# Editing a helical minibinder against a BadM/Rrf2 family regulator

## The starting design

The starting design was a 77-residue minibinder that laid two helices against a BadM/Rrf2 family transcriptional regulator from Bacillales.

Target sequence: MKVSSKGEYALRALLVLGENHGKVISIQEISERTLVTVNYLEQILLKLKKLGYLESKRGTNGGYILKRNTSEINIGEVIRVLEGPLSPMGCASITKYKACQLEPTCQLKPLWSLVRDTIAYVLDQTTLEDLLENRLTFIKGDDLLGFKRTN

Starting binder: NIERLERRLAALRRRKRKLLKIMFRLFLLGYRLVFQGASDEAIEAVDEEHAAYNREKMIVNRNMGIVQRELRELRNQ

This is the structural model for those sequences.
């Protein structure tokens, strides 16, 4: 899986809007905070608006405002709608491998499938609110892996 | 008031963290069971337990959104 510049810039824009949820933020301010050009942001923000993540407001104090609650914006969903399907991720359930893709003679295929499925799982369980609060539970590690922090 | 809502939000965030920890352990257990060739019944039991926690997590996420909206409204008065 690869996140393009479009995916990263969209997440930066969503973070700015989420940090200011409830407020209309101009494209100029988003551009300054994300370090993404206004022209490129226009394309990204239009797509995010069409996908239902944000609204635009017209007028002299116009801009963009987040439409959905930050705790309900799923990062894996955002990446998929911007980058297209994560290939080939559609078969990765806990109970069901695609048996035809996991052959006994291919020792590397199970490894790459696990890596892809774990990445997808983490992204699918991460919300915009988790990023805004620095709550990447999977990364802090000691509660999930049994290690104590050494601080 | 604002303080009560902030405490509720913190409690919801703590519950979400616990749910995510349990769910990730179940995700890994499920994957391990499939790789080891465990019975379909054992694998389905893990999937069902993960799904039950996921439903609670989705409710927690929704409730966090409600509290955050209420906080925004009070802070804008």
């Amino acid at each position: 899986m690869k996140v393009s510049s479009k995916g990263e810039y969209a997440l930066r824009a969503l973070l700015v809007l989420g940090e200011n949820h409830g407020k209309v933020i101009s494209i100029q301010e988003i551009s300054e905070r994300t370090l993404v050009t206004v022209n490129y942001l226009e394309q990204i923000l239009l797509k995010l608006k069409k996908l239902g993540y944000l609204e635009s407001k017209r007028g002299t104090n116009g801009g963009y405002i987040l439409k959905r609650n930050t705790s309900e914006i799923n990062i894996g969903e955002v990446i998929r709608v911007l980058e297209g399907p994560l290939s080939p991720m559609g078969c990765a359930s806990i109970t069901k491998y695609k048996a035809c893709q996991l052959e006994p003679t291919c020792q590397l295929k199970p490894l790459w499938s696990l890596v892809r499925d774990t990445i997808a799982y983490v992204l699918d369980q991460t919300t915009l609110e988790d990023l805004l609060e620095n709550r990447l539970t999977f990364i802090k590690g000691d509660d999930l892996l049994g290690f104590k922090r050494t601080n | 008031n604002i303080e009560r809502l902030e405490r509720r939000l913190a409690a919801l965030r703590r519950r979400k963290r616990k749910l995510l920890k349990i769910m990730f352990r179940l995700f890994l257990l499920g994957y391990r069971l499939v790789f080891q060739g465990a019975s379909d019944e054992a694998i389905e039991a893990v999937d069902e337990e993960h799904a039950a926690y996921n439903r609670e997590k989705m409710i927690v996420n929704r409730n966090m959104g409600i509290v955050q909206r209420e906080l925004r409204e009070l802070r804008n008065q």

On binder helix 1, Arg13 and Lys16 faced an acidic patch formed by target Glu129, Asp130 and Glu133. Further along, Phe24 and Phe27 rested against target Thr118 and Tyr121, and Tyr31 reached target Leu114. From helix 2, His50 hydrogen-bonded to target Tyr121, and Lys57 to target Gln125.

Nothing was measured in a laboratory: the structures were predicted, and each outcome was judged by the model's interface score. Each candidate was built from, and compared with, the best design so far, called the incumbent.

## Candidate 1: Leu20Phe

Leu20Phe, in helix 1, left the ranking about level, and the incumbent stayed. The leucine had leaned on target Gln125 and Phe138. The larger phenylalanine could not be placed reliably, so contacts offered no explanation.

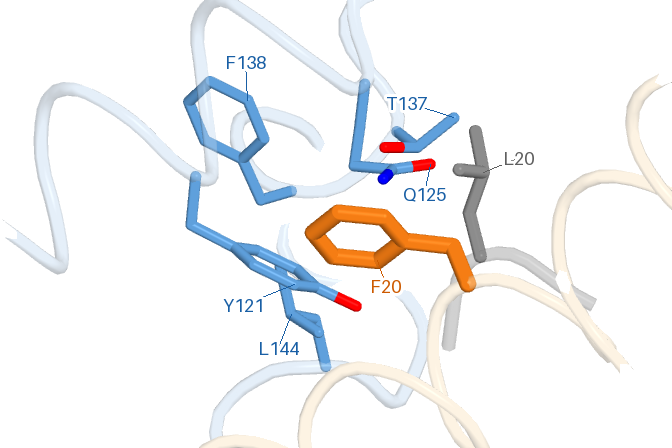
Leu20Phe near target Gln125 and Phe138, with the old side chain in gray, the new one in orange and target residues in blue. Only one of the repeated predictions is pictured each time, with dashes for its possible hydrogen bonds; the discussion ignores those that don't recur across predictions.

## Candidate 2: Leu29Glu

With Leu29Glu in helix 1, the modelled interface was essentially unchanged, and the edit was not kept. Neither side chain held a stable contact with the target, which probably explained why the added charge mattered little.

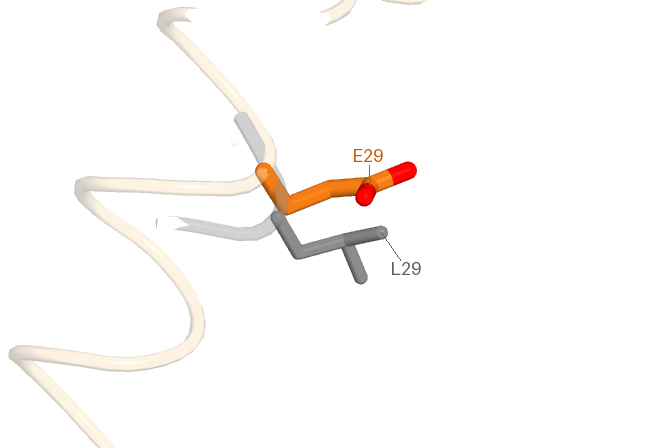
Leu29Glu, with no target residue near enough to be drawn.

## Candidate 3: Arg13Tyr

Arg13Tyr ranked lower and was discarded. The arginine had formed salt bridges with target Glu129 and Glu133, which a neutral tyrosine could not reproduce. That loss was a plausible cause, although the tyrosine's position was uncertain.

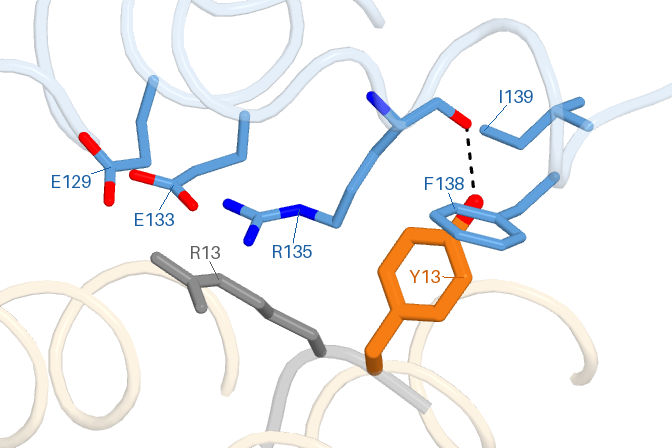
Arg13Tyr beside target Glu129, Glu133 and Arg135.

## Candidate 4: Lys21Pro

Lys21Pro improved the modelled interface and gave a new incumbent. This helix 1 lysine had touched target Asp143, whereas proline nestled against Thr137, Phe138 and Lys140 in a target loop. Elsewhere, binder Tyr31 gained a hydrogen bond to target Asp117, while binder Leu20 and Phe24 lost some packing.

Proline lacks a backbone amide hydrogen and usually strains a helix. Here, the fit of its compact ring against the loop may have outweighed that cost.

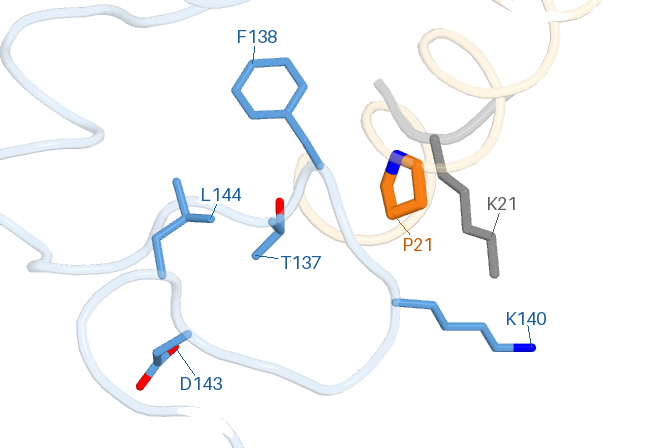
Lys21Pro with target Thr137, Phe138, Lys140 and Asp143.

## Candidate 5: Arg17Asp

Arg17Asp, in helix 1, was superior by the score and was carried forward. The arginine had held its positive charge close to target Arg135. Aspartate formed a salt bridge with that residue, stayed against target Thr137 and added a hydrogen bond to it. Turning repulsion into attraction was the likely benefit.

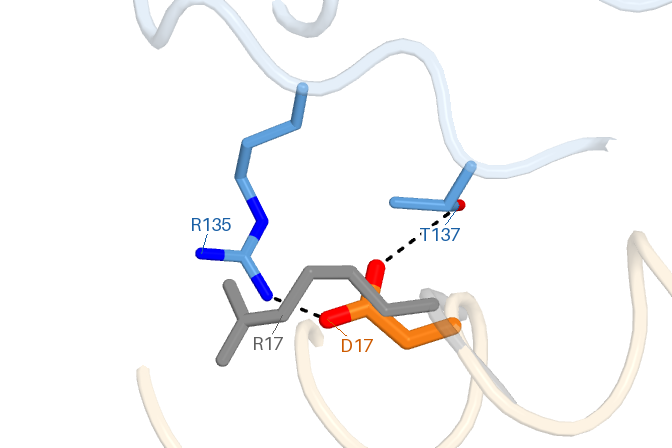
Arg17Asp with target Arg135 and Thr137.

## Candidate 6: Asp17Glu and Phe27Val

Together, Asp17Glu and Phe27Val ranked far lower, and both were dropped. Asp17 had engaged target Arg135 and Thr137, while Phe27 had covered target Asp117, Thr118 and Tyr121. Glutamate may have been too long, or valine too small, but neither had a dependable modelled position, and their effects could not be separated.

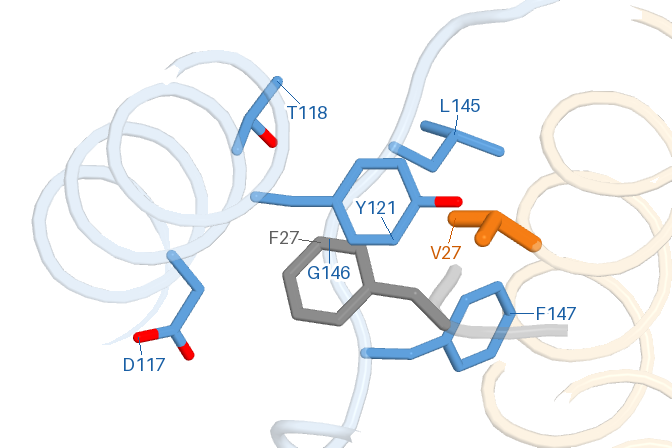
Phe27Val near target Asp117, Thr118 and Tyr121.

## Candidate 7: Asp17Arg and Tyr31His

With Asp17Arg and Tyr31His, the modelled interface deteriorated, so the incumbent stood. Restoring arginine traded the salt bridge to target Arg135 for like charges side by side. Histidine still touched target Leu114 and Asp117, but hydrogen-bonded to Asp117 instead of the Leu114 backbone. Given candidate 5, the arginine could have accounted for the decline, leaving histidine's effect unclear.

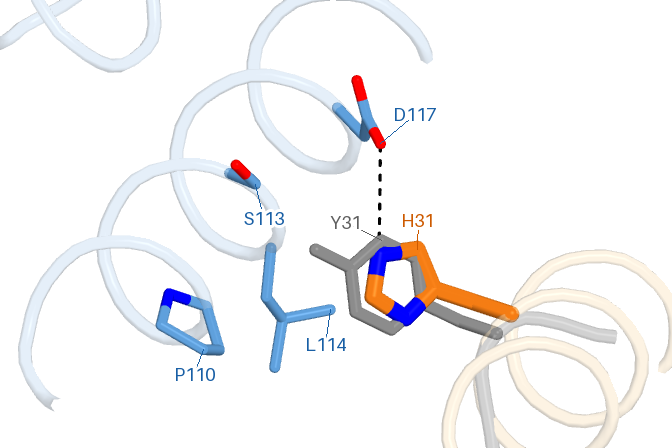
Tyr31His with target Pro110, Ser113, Leu114 and Asp117.

## Candidate 8: Lys16His

Lys16His was inferior by the score and was set aside. The lysine's salt bridge to target Asp130 became a hydrogen bond. Binder Asp17 also lost its hydrogen bond to target Thr137, and binder Pro21 its contact with target Phe138. Shorter and mostly uncharged, histidine was probably a poorer partner for the acidic patch.

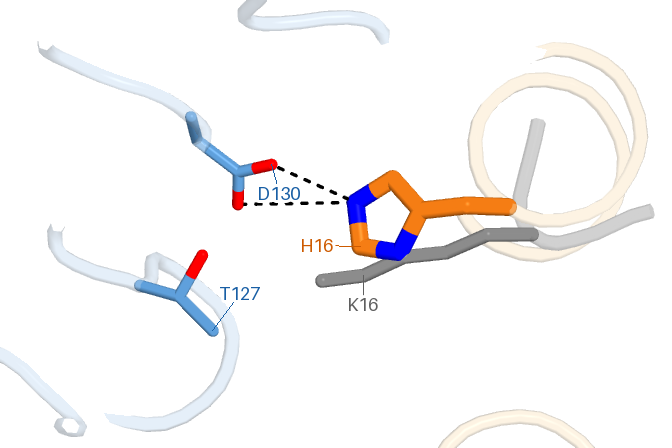
Lys16His beside target Thr127 and Asp130.

## Candidate 9: Asn54Gln and Gln68Leu

The helix 2 pair Asn54Gln and Gln68Leu ranked higher, and both edits entered the incumbent. The original residues had only grazed the target. Longer by one methylene, Gln54 hydrogen-bonded to target Gln125, while Leu68 settled against target Glu129, perhaps along its nonpolar stem. Binder Lys57 also gained a hydrogen bond to the backbone of target Gln125. Either edit, or both, could have produced the gain.

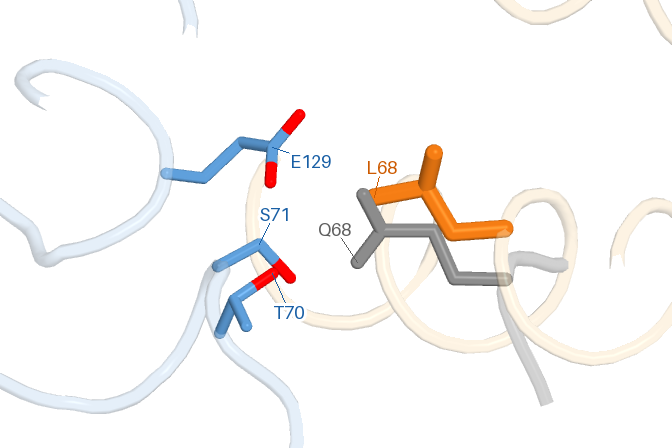
Gln68Leu with target Thr70, Ser71 and Glu129.

## Candidate 10: Pro21Gln and Phe24Asn

Pro21Gln with Phe24Asn made the modelled interface deteriorate sharply, and neither was retained. Proline had rested on target Phe138 and Lys140, but glutamine found no lasting partner. Asparagine hydrogen-bonded to target Tyr121 and touched target Leu144, giving up the phenylalanine's packing against target Thr118, Tyr121 and Phe138. The new contacts apparently could not replace the lost nonpolar ones, though each edit's share remained unknown.

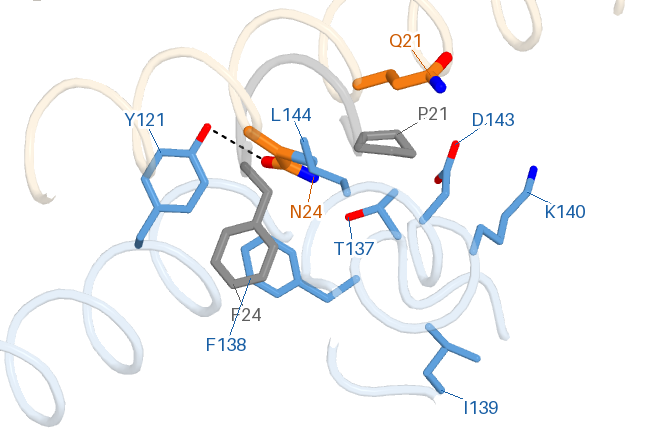
Phe24Asn and Pro21Gln near target Tyr121, Phe138, Lys140 and Leu144.

## Candidate 11: Leu20Lys

Leu20Lys roughly tied with the incumbent and was not adopted. Leucine had by then been touching target Thr137 and Phe138. Lysine kept the Phe138 contact, formed a salt bridge with target Asp130 and hydrogen-bonded to the backbone of target Gln125. The cost of stripping water from a charged group may have offset these additions.

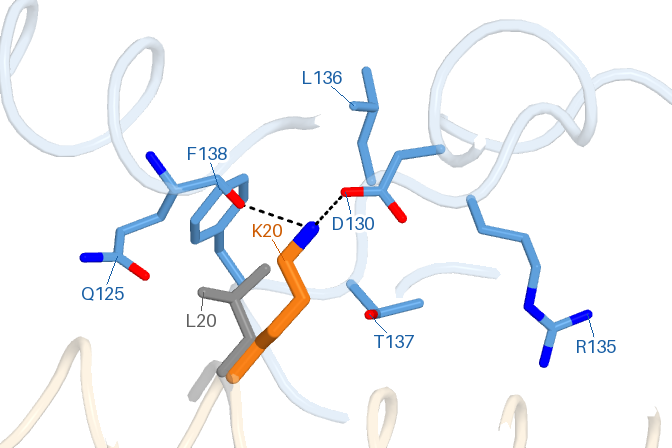
Leu20Lys among target Gln125, Asp130, Thr137 and Phe138.

## Candidate 12: Lys57Leu

Lys57Leu was far inferior by the score, so the lysine stayed. It had hydrogen-bonded to both the side chain and the backbone of target Gln125, a residue that leucine scarcely reached. Either the shorter reach or the missing hydrogen-bond donor could have been responsible.

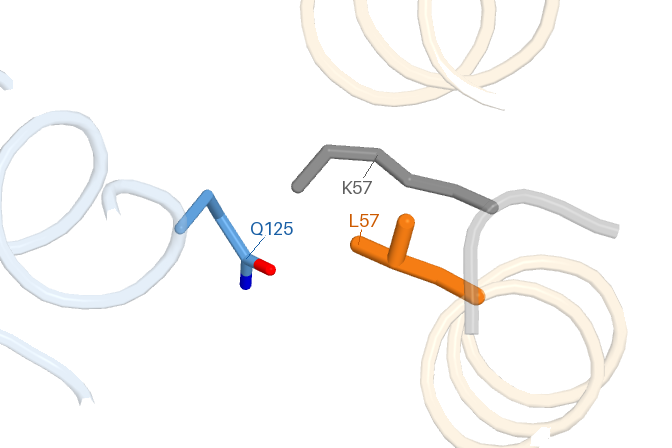
Lys57Leu beside target Gln125.

## Candidate 13: Lys57Phe

Lys57Phe also ranked far below the incumbent and was rejected. Phenylalanine did lie against target Gln125, but made none of the lysine's hydrogen bonds. Taken with the leucine result, this suggested that filling the space was insufficient without a polar donor.

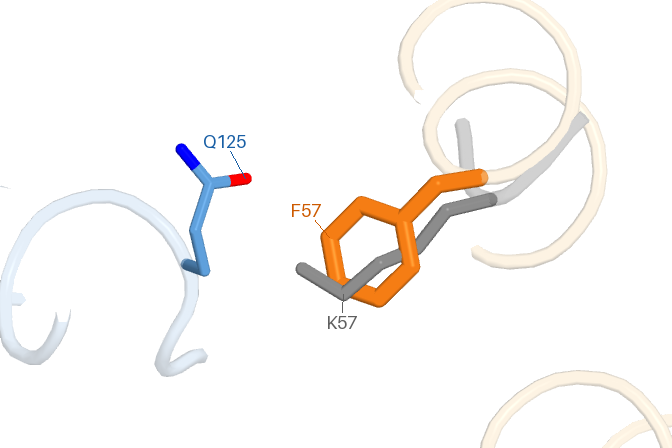
Lys57Phe beside target Gln125.

## Candidate 14: Tyr31Lys

After Tyr31Lys, the modelled interface improved, and this candidate became the incumbent. Tyrosine had hydrogen-bonded to the backbone of target Ser113 and Leu114. Lysine gave up those bonds but stayed against target Leu114 and Asp117, forming a salt bridge with the latter. Its long stem and charged tip seemed well suited to this partly nonpolar, partly acidic spot. A salt bridge also appeared between binder Arg62 and target Glu72.

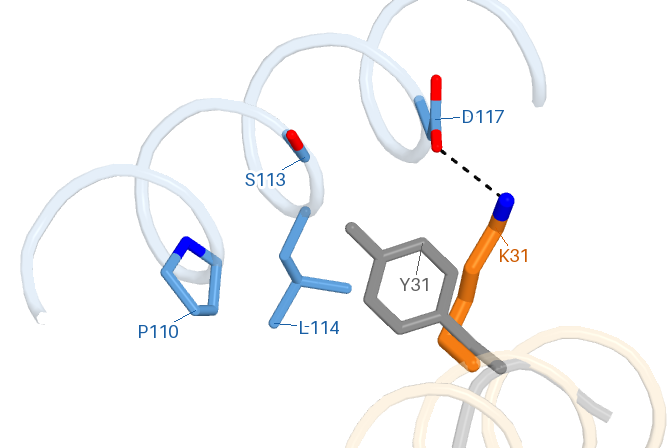
Tyr31Lys with target Pro110, Ser113, Leu114 and Asp117.

## Candidate 15: Arg13Lys and Phe24Tyr

Combining Arg13Lys and Phe24Tyr gave a much lower rank, and the incumbent remained. Lysine preserved the salt bridge to target Glu133 but lost the one to target Glu129. Tyrosine still touched target Tyr121 and Phe138 but no longer Thr118, and binder Pro21 parted from target Lys140. Both edits were chemically conservative, yet each shed a contact, and neither could be blamed alone.

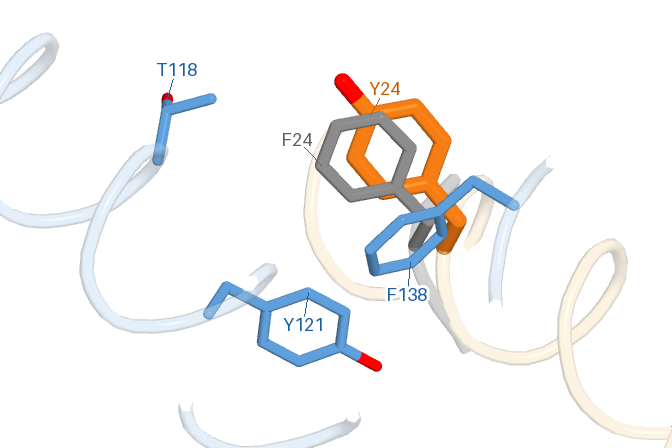
Phe24Tyr with target Thr118, Tyr121 and Phe138.

## Candidate 16: Arg13Gln

Under Arg13Gln, the modelled interface deteriorated greatly, and the edit was discarded. Glutamine still touched target Arg135, but the salt bridges to target Glu129 and Glu133 vanished, and binder Asp17 lost contact with target Thr137. Every candidate that replaced Arg13 had ranked lower, suggesting that its broad, charged tip was valuable for spanning both glutamates.

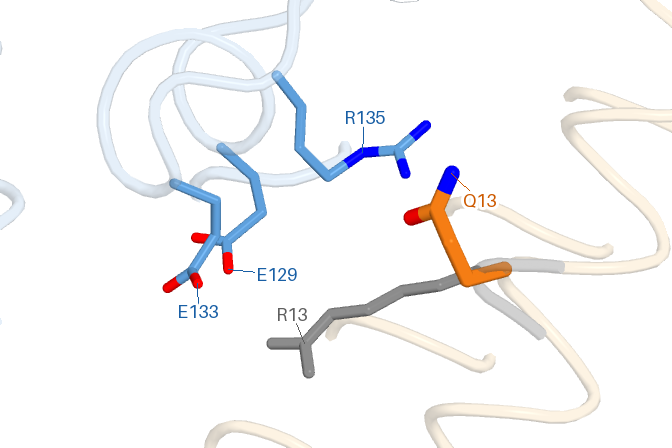
Arg13Gln beside target Glu129, Glu133 and Arg135.

## The final design

Candidate 14 was the overall best, carrying Lys21Pro, Arg17Asp, Asn54Gln, Gln68Leu and Tyr31Lys. It ranked far higher than the starting design, and its interface was predicted with confidence.

Final binder: NIERLERRLAALRRRKDKLLPIMFRLFLLGKRLVFQGASDEAIEAVDEEHAAYQREKMIVNRNMGIVLRELRELRNQ

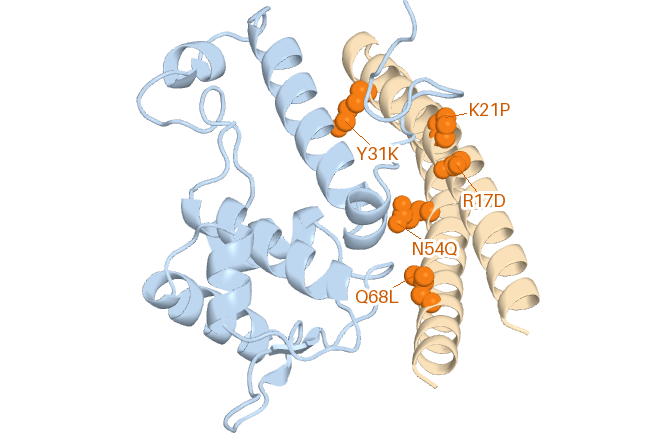
The whole final complex, with the target in pale blue, the binder in pale orange and side chains that differ from the start as orange spheres.

## What this target wanted from a binder

On binder helix 1, the predictions favored matched charges: Arg13 for target Glu129 and Glu133, Lys16 for target Asp130, Asp17 for target Arg135, and Lys31 for target Asp117. Between these, they favored nonpolar rings, with Pro21 against the target loop and Phe24 and Phe27 against target Thr118 and Tyr121, although the phenylalanines were only changed in paired edits. On helix 2, they favored the donor Lys57 facing target Gln125, along with Gln54 and Leu68 as a pair.

The predictions disfavored removing the positive charge at binder position 13 or 16, placing arginine at 17, or putting a nonpolar side chain at 57. The edits tried at positions 20 and 29 made little difference, even when one added a salt bridge.